Side-chain replacements in a minibinder against a thioredoxin domain

A tryptophan, the bulkiest of the amino acids, sits in a loop at the binding site of our target, a thioredoxin domain-containing protein from Chitinophagaceae. It shares the site with acidic side chains and a largely nonpolar stretch of loop.

Target sequence: MAIFISFIKKIMMKRFLVFVCCLCISYGGFSQTKNTPEYIKNPVIPEFTVYTAPDSSVFTKQNLKENKPTLIMIFSPECGHCQNVTKELEEYMGHFKNTQILMVTWLPYTEMMAFYHNYKIAEYPQIVMGWDKKDFFLPYYHVQMYPGIVVYDKHGKYVTSFNGDVKMEDVAKALGE

Starting sequence of the 75-residue minibinder: MTEEELRRRFEEFRREMREELGDPPESLEEFKRQRREYRQGRLPFPSPEIRKKLLKLRREYRDLFDAVDRELAEQ

Predicted starting complex, target first:
Amino acid sequence: MAIFISFIKKIMMKRFLVFVCCLCISYGGFSQTKNTPEYIKNPVIPEFTVYTAPDSSVFTKQNLKENKPTLIMIFSPECGHCQNVTKELEEYMGHFKNTQILMVTWLPYTEMMAFYHNYKIAEYPQIVMGWDKKDFFLPYYHVQMYPGIVVYDKHGKYVTSFNGDVKMEDVAKALGE
Amino acid sequence: MTEEELRRRFEEFRREMREELGDPPESLEEFKRQRREYRQGRLPFPSPEIRKKLLKLRREYRDLFDAVDRELAEQ
Repeated sequence: MAIFISFIKKIMMKRFLVFVCCLCISYGGFSQTKNTPEYIKNPVIPEFTVYTAPDSSVFTKQNLKENKPTLIMIFSPECGHCQNVTKELEEYMGHFKNTQILMVTWLPYTEMMAFYHNYKIAEYPQIVMGWDKKDFFLPYYHVQMYPGIVVYDKHGKYVTSFNGDVKMEDVAKALGE
Repeated sequence: MTEEELRRRFEEFRREMREELGDPPESLEEFKRQRREYRQGRLPFPSPEIRKKLLKLRREYRDLFDAVDRELAEQ
């Protein structure tokens, strides 16, 4: 690795800056296929409807606050990774002061409410927990492993996604926290 | 729930799942393995339509699912 870096520096000073760019071109050409997911092609927060803990109130995209980054966590109350990531999120809540957090599950409202109580979600005003009755979020984001985490910037534009047992430090960095 | 009761309930579930959805787990041991993977966050699940049918079956066989989940939680 060190030899390769030294070699690249020398050649970049002369004529083979193009060599590094050729590698980037190969990388870039791979990114635009006809199979690009909709949330990448249209990188704005989608329309959605959820029913919130604890009173089953309707919550939609229009209920999100303007000019705040958004963290969407797609979870299952039955999933151990979801339980661990939730505990870490709560532990590091100080790193999400400027962020609104939407936690969603398609599993039944009663099971969502058990999770809501068990993890004391009411103590965290940044968190809205909502029942995804229509099962919109898992398919839309092509979630491959719980939890699915999707990050939007303060302008509502897609930044990045995470799946599985992710570190909240990495999520906070993506949010600019 | 005894081991015998658990196996009997699994066989009832297996028969009903075959009729309603097809492709049930072939044994109680395979059912437990699939439950463990799901609880670890893996999503081997098919379409939303099939997931809704699985949810209905889970509700009907709640005793079976709860017994297995308790066993897995003790590991």

All structures and binding effects described here are computed predictions, not experimental findings. Each mutant is compared with the parent sequence, the best design so far, which changes only where stated. Residues belong to the binder unless marked as the target's.

(1) We begin with Gly41 to Ser. This loop glycine forms a backbone hydrogen bond with target Tyr146. In the model, the replacement renders the binder far less sticky toward the target. No reliable bound structure emerges. The loop may need glycine's small size or its unusual backbone angles.

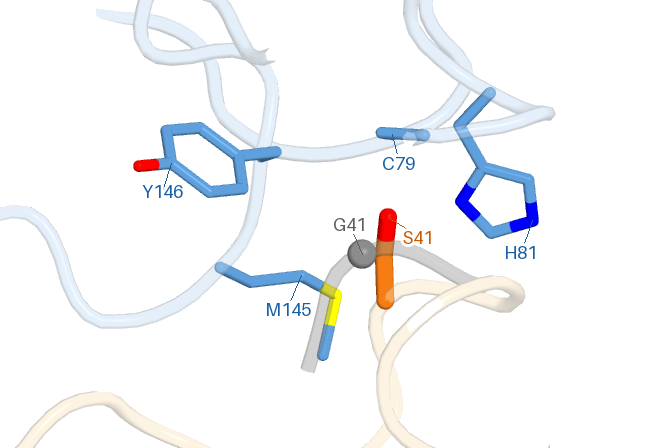
Gly41 to Ser near target His81, Met145 and Tyr146, with the old residue gray, the new one orange and the target's residues blue. Throughout, dashed lines are the polar contacts of just the one model drawn; a bond that most other predictions lack is treated as absent in the text.

(2) This mutant combines Gly41 to Trp with Pro48 to Arg and Arg51 to Asn in helix 3. Gly41 bonds to target Tyr146, Pro48 grazes target Asp135 and Pro139, and Arg51 lies against target Trp106 while forming a salt bridge with Asp135. The replacements leave a much weaker predicted binder. Its placement is uncertain, and no one change can be blamed.

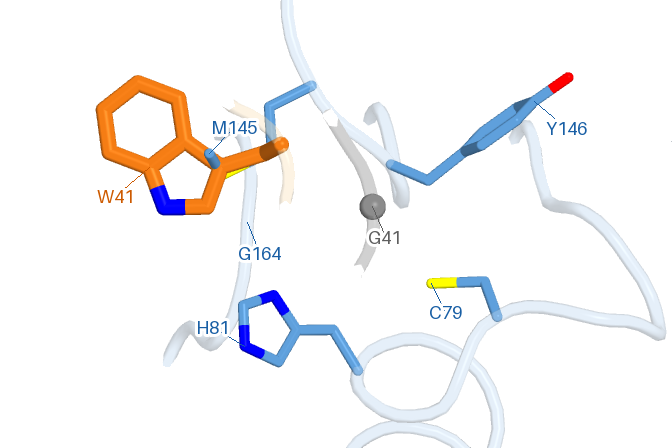
Gly41 to Trp, overlaid on the parent pose near target His81, Met145 and Tyr146.

(3) Arg51 to Ser alone alters the side chain that meets target Trp106 and Asp135. The mutant looks like a large step backward in the prediction. It has no dependable pose, probably because short, neutral serine can neither cover the indole ring nor pair with the carboxylate.

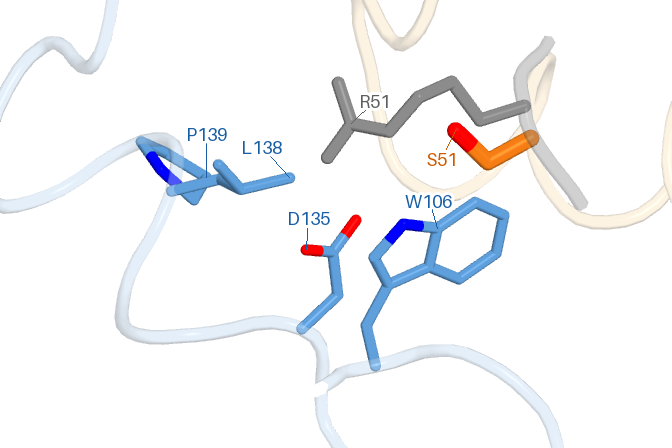
Arg51 to Ser, overlaid on the parent pose beside target Trp106 and Asp135.

(4) Arg42 to Lys in the loop accompanies Lys52 to His and Arg58 to Lys in helix 3. Arg42 brushes target Met145, Lys52 brushes target Trp106, and Arg58 bridges target Glu78 and Glu111. The replacements render the modelled binder less sticky. The pose shifts and His52 rests against the tryptophan, but Lys58 pairs only with target Glu78. Arginine's broad guanidinium group may span the acids better, although this mutant does not isolate that effect.

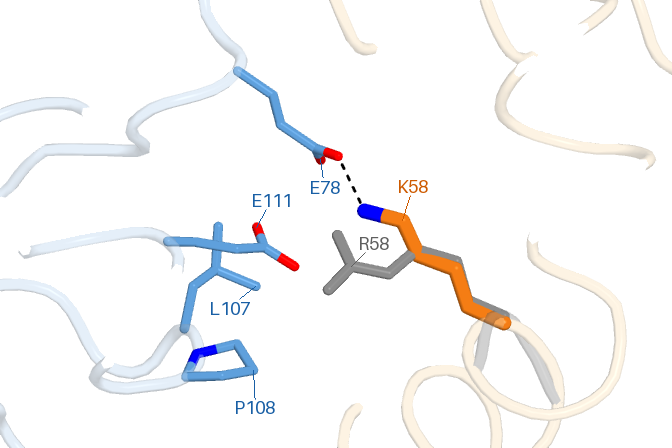
Arg58 to Lys, with target Glu78 and Glu111.

(5) Gly41 to Ala adds just a methyl group to the loop residue that bonds with target Tyr146. This leaves a far weaker binder by prediction. No trustworthy pose is found. Since alanine fares like serine, the likely difficulty is having a side chain here at all.

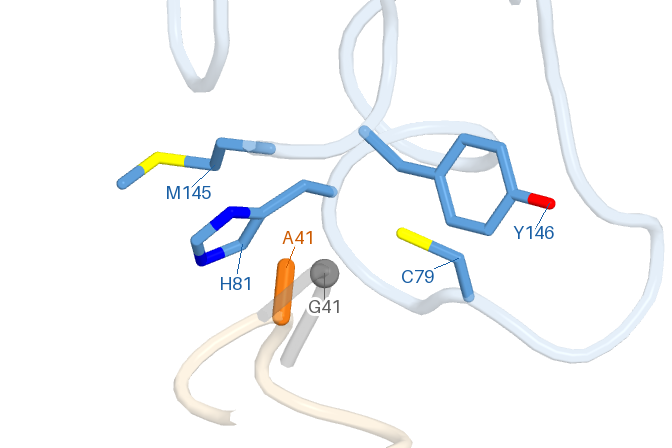
Gly41 to Ala near target Cys79, His81, Met145 and Tyr146.

(6) Leu55 to Met changes a helix 3 residue seated on target Trp106 and Pro108. The computed result looks like a step backward. Methionine keeps both contacts and adds target Leu107, but the binder shifts and Leu43 leaves target Met145. Compact, branched leucine may fit the overall interface better.

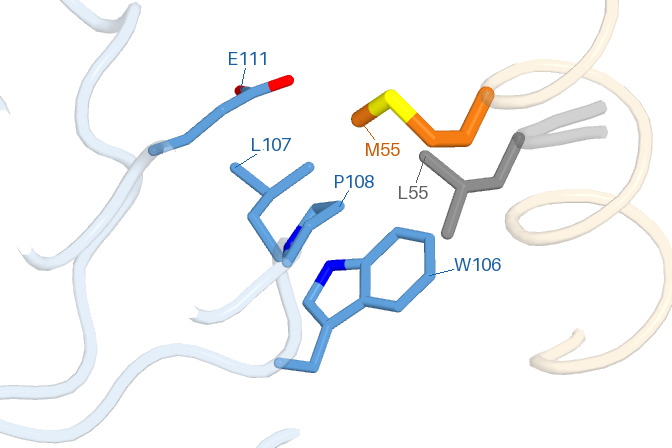
Leu55 to Met beside target Trp106, Leu107 and Pro108.

(7) Pro46 to Leu alters a loop residue with no lasting target contact. In the model, it renders the binder stickier, and this mutant becomes the parent sequence. Leu46 makes no lasting contact either, and Leu43 loses its packing against target Met145. The benefit is presumably indirect, perhaps from freeing a backbone that proline constrains.

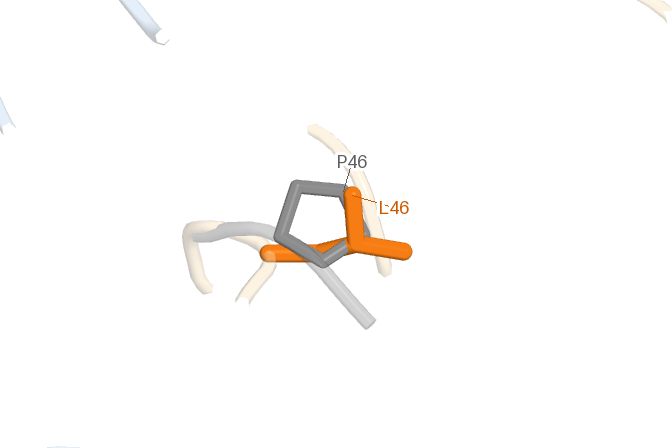
Pro46 to Leu, with the old binder overlaid on the new pose and no target residue near enough to draw.

(8) Asp69 to Asn removes a negative charge in helix 4 that lies close to target Glu78. The replacement leaves a weaker predicted binder. Asn69 hydrogen-bonds to that glutamate, but the pose moves and Tyr38 loses its own bond to it. Relieving an apparent repulsion may thus cost a more useful interaction.

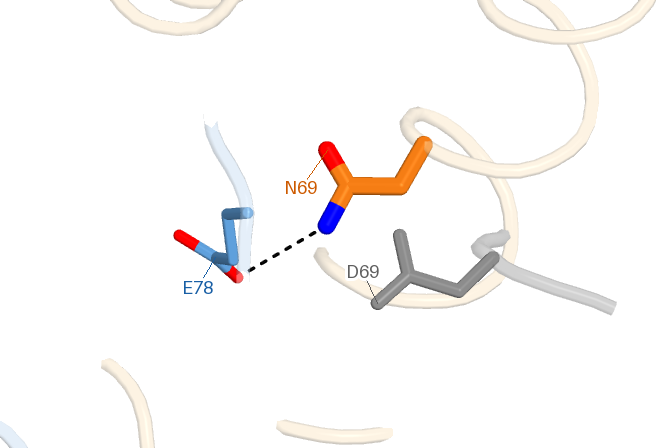
Asp69 to Asn beside target Glu78.

(9) Arg35 to Leu and Tyr38 to Arg in helix 2 join Leu43 to Tyr in the loop. Arg35 pairs with target Glu78, Tyr38 hydrogen-bonds to target Ser76 and Glu78, and Leu43 lies along target Val143, Gln144 and Tyr146. As modelled, the mutant looks like a major setback. No credible complex forms, plausibly because the polar and nonpolar contacts are disturbed together.

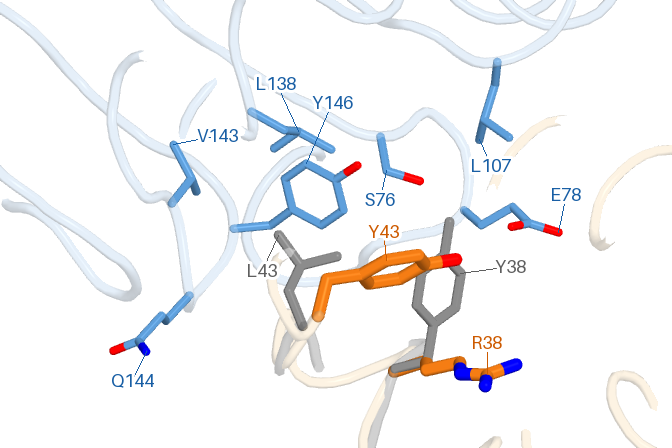
Leu43 to Tyr and Tyr38 to Arg, overlaid on the parent pose with target Ser76, Glu78, Val143, Gln144 and Tyr146.

(10) Arg51 to Ser returns, now in the parent sequence carrying Leu46, where the arginine touches target Trp106 and Leu138 and pairs with Asp135. The replacement is predicted to render the binder far less sticky. The pose is again unresolved, suggesting that the altered loop cannot make up for this arginine.

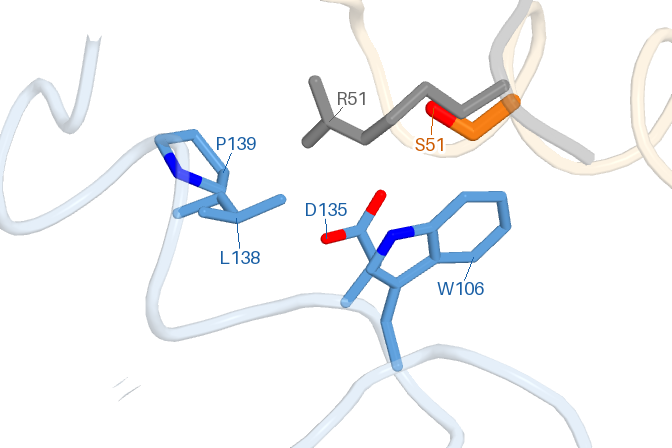
Arg51 to Ser, overlaid on the parent pose with target Trp106, Asp135 and Leu138.

(11) Pro48 to Tyr replaces a residue early in helix 3 that rests on target Asp135 and Pro139. This leaves a much weaker binder in the computation. Tyrosine contacts target Trp106 and Asp135 and bonds to the backbone of target Lys133, but gives up Pro139. Tyr38 and Arg51 also lose packing against target Tyr146 and Leu138, respectively. The large ring may gain its contacts at their expense.

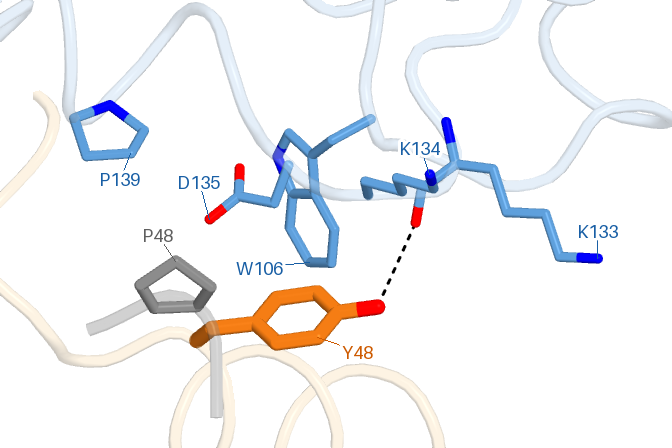
Pro48 to Tyr among target Trp106, Lys133, Asp135 and Pro139.

(12) Arg35 to Ile and Arg39 to His in helix 2 come with Pro48 to Arg. Arg35 pairs with target Glu78, Arg39 bonds backbone to backbone with target Gly80, and Pro48 meets target Asp135 and Pro139. The prediction looks like a step backward. In a shifted pose, His39 keeps the backbone bond and Arg48 gains a salt bridge to target Asp135. However, neither Ile35 nor Tyr38 bonds to target Glu78, a loss that may outweigh the gain.

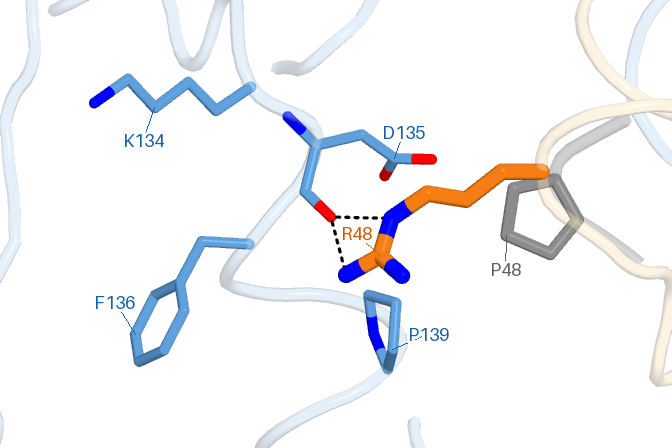
Pro48 to Arg near target Asp135 and Pro139, with the old binder overlaid on the new pose.

(13) Glu37 to Leu in helix 2 is combined with Phe45 to Ile and Ser47 to Pro in the loop. None of the old residues touches the target consistently. Together the replacements render the modelled binder stickier, and all three enter the parent sequence.

The pose shifts, and Ile45 nestles against target Leu138 and the stretch from Val143 to Tyr146, bonding backbone to backbone with Gln144. Meanwhile Tyr38 and Gly41 lose their contacts with target Tyr146, and Leu43 leaves target Val143. The new nonpolar packing is a plausible cause, but Leu37 and Pro47, which stay clear of the target, could help by shaping the loop.

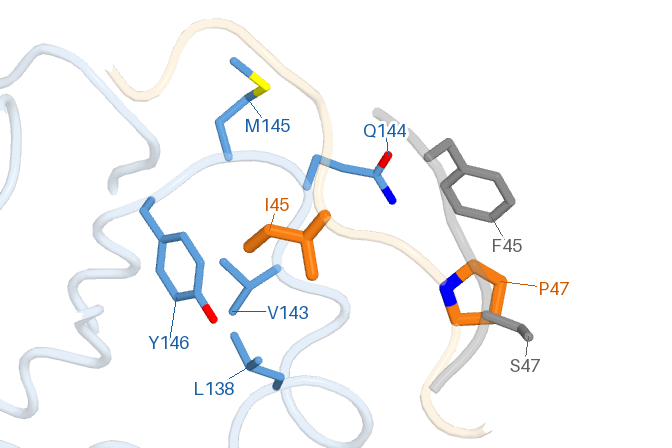
Phe45 to Ile and Ser47 to Pro, with target Leu138 and Val143 through Tyr146 and the old binder overlaid on the new pose.

(14) Arg39 to Tyr and Gln40 to Ser in helix 2 accompany Ile45 to Phe. Arg39 and Gln40 make backbone hydrogen bonds with target Gly80 and His81, respectively, while Ile45 covers the patch around target Val143. The replacements leave a far weaker predicted binder. It finds no convincing pose. Phenylalanine may fit that patch poorly, although the other changes could also be responsible.

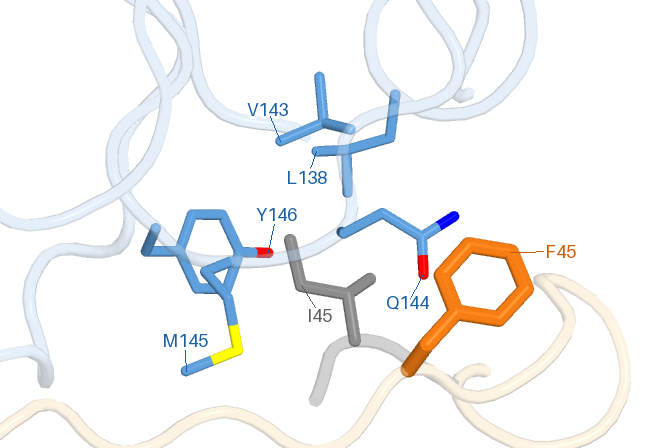
Ile45 to Phe, overlaid on the parent pose with target Leu138 and Val143 through Tyr146.

(15) Arg42 to Lys, on its own, changes a loop residue that only skims target Met145. In the prediction this looks like a wash, so the parent sequence stays. Lysine skims the same methionine, while the pose shifts and Arg62 loses its salt bridge to target Glu111. Either basic residue seems acceptable at this peripheral position.

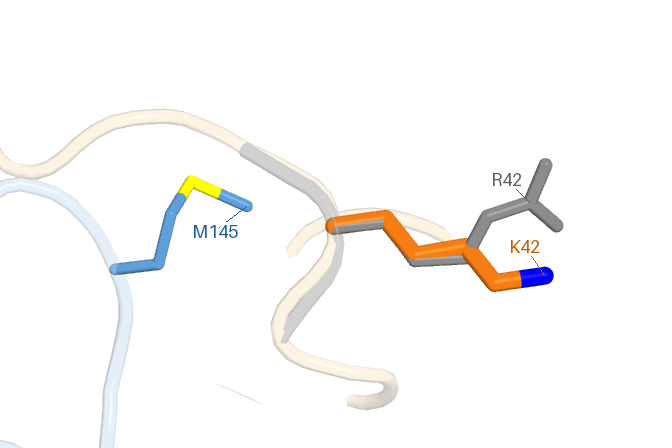
Arg42 to Lys beside target Met145, with the old binder overlaid on the new pose.

(16) Pro44 to Thr replaces a loop residue in glancing contact with target Gln144 and Met145. In the model, it renders the binder far less sticky. Threonine grazes only the glutamine, and the binder moves. Tyr38 gains a bond to target Ser76, but Gln40 loses its bond to target His81. This proline may matter mainly by holding the loop in shape.

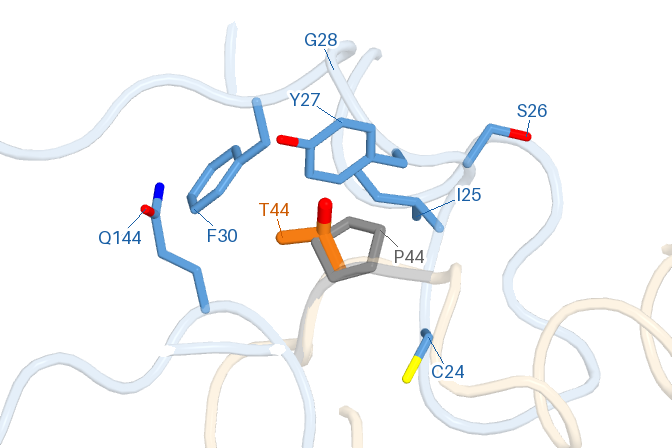
Pro44 to Thr, with target Gln144 and Cys24 through Gly28 and the old binder overlaid on the new pose.

(17) Arg59 to Glu reverses the charge of a helix 3 residue that lightly touches target Pro108. The replacement leaves a stronger predicted binder and joins the parent sequence. Glu59 lies near the like-charged target Glu111, so its target contacts do not explain the gain.

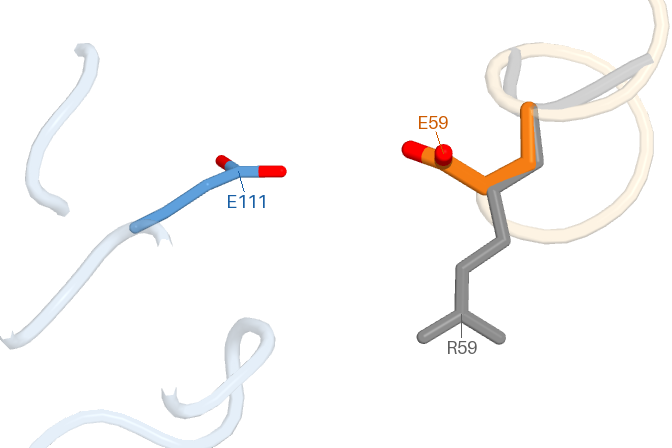
Arg59 to Glu near target Glu111, with the old binder overlaid on the new pose.

(18) Arg35 to Asp reverses the charge of a helix 2 residue paired with target Glu78. The computed mutant looks like a large step backward. Asp35 has no stable target contact, the pose shifts, and Gln40 loses its bond to target His81. Together with the leucine and isoleucine mutants, this suggests that position 35 needs a long, positive side chain.

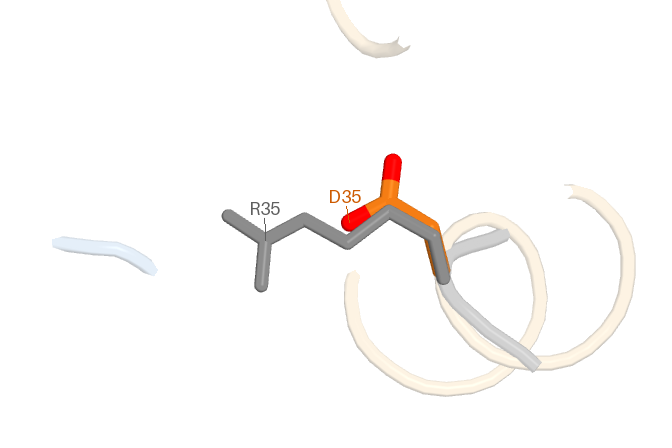
Arg35 to Asp, with the old binder overlaid on the new pose and no target residue near enough to draw.

The best design is mutant 17, which carries Glu37 to Leu, Phe45 to Ile, Pro46 to Leu, Ser47 to Pro and Arg59 to Glu. It is predicted to bind far better than the starting sequence, and its interface is modelled with confidence.

Final sequence: MTEEELRRRFEEFRREMREELGDPPESLEEFKRQRRLYRQGRLPILPPEIRKKLLKLREEYRDLFDAVDRELAEQ

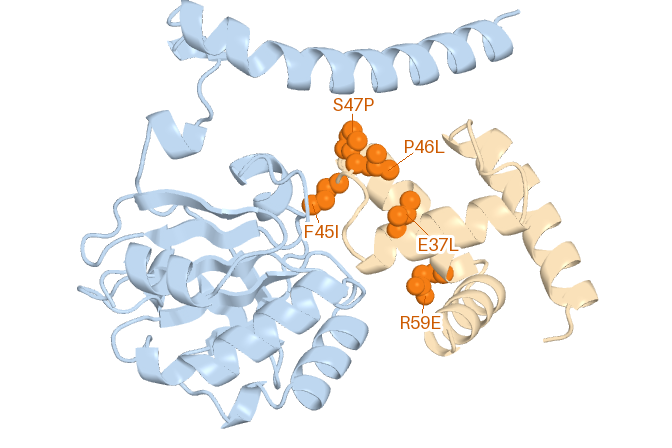
The final complex, with the target pale blue, the binder pale orange and the side chains that differ from the start as orange spheres.

The predictions favor a binder that meets this target's acids with arginines: Arg35 and Arg58 at target Glu78, Arg58 and Arg62 at target Glu111, and Arg51 at target Asp135. Single replacements support this most directly at positions 35 and 51. Tyr38 adds a hydrogen bond to target Glu78, and the backbone at positions 39 and 40 holds target Gly80 and His81. For nonpolar packing, the predictions favor compact side chains: Leu55 on target Trp106 and Pro108, Pro48 on target Pro139, and Ile45, within its remodelled loop, along target Val143 to Tyr146.

They also favor keeping Gly41 and Pro44, probably for loop shape, although glycine is tested only before the loop changes. The replacements to avoid are those that remove the arginines at 35 or 51, put a bulky ring at 48, or win a local contact while displacing others, as Met55 and Asn69 do in the models.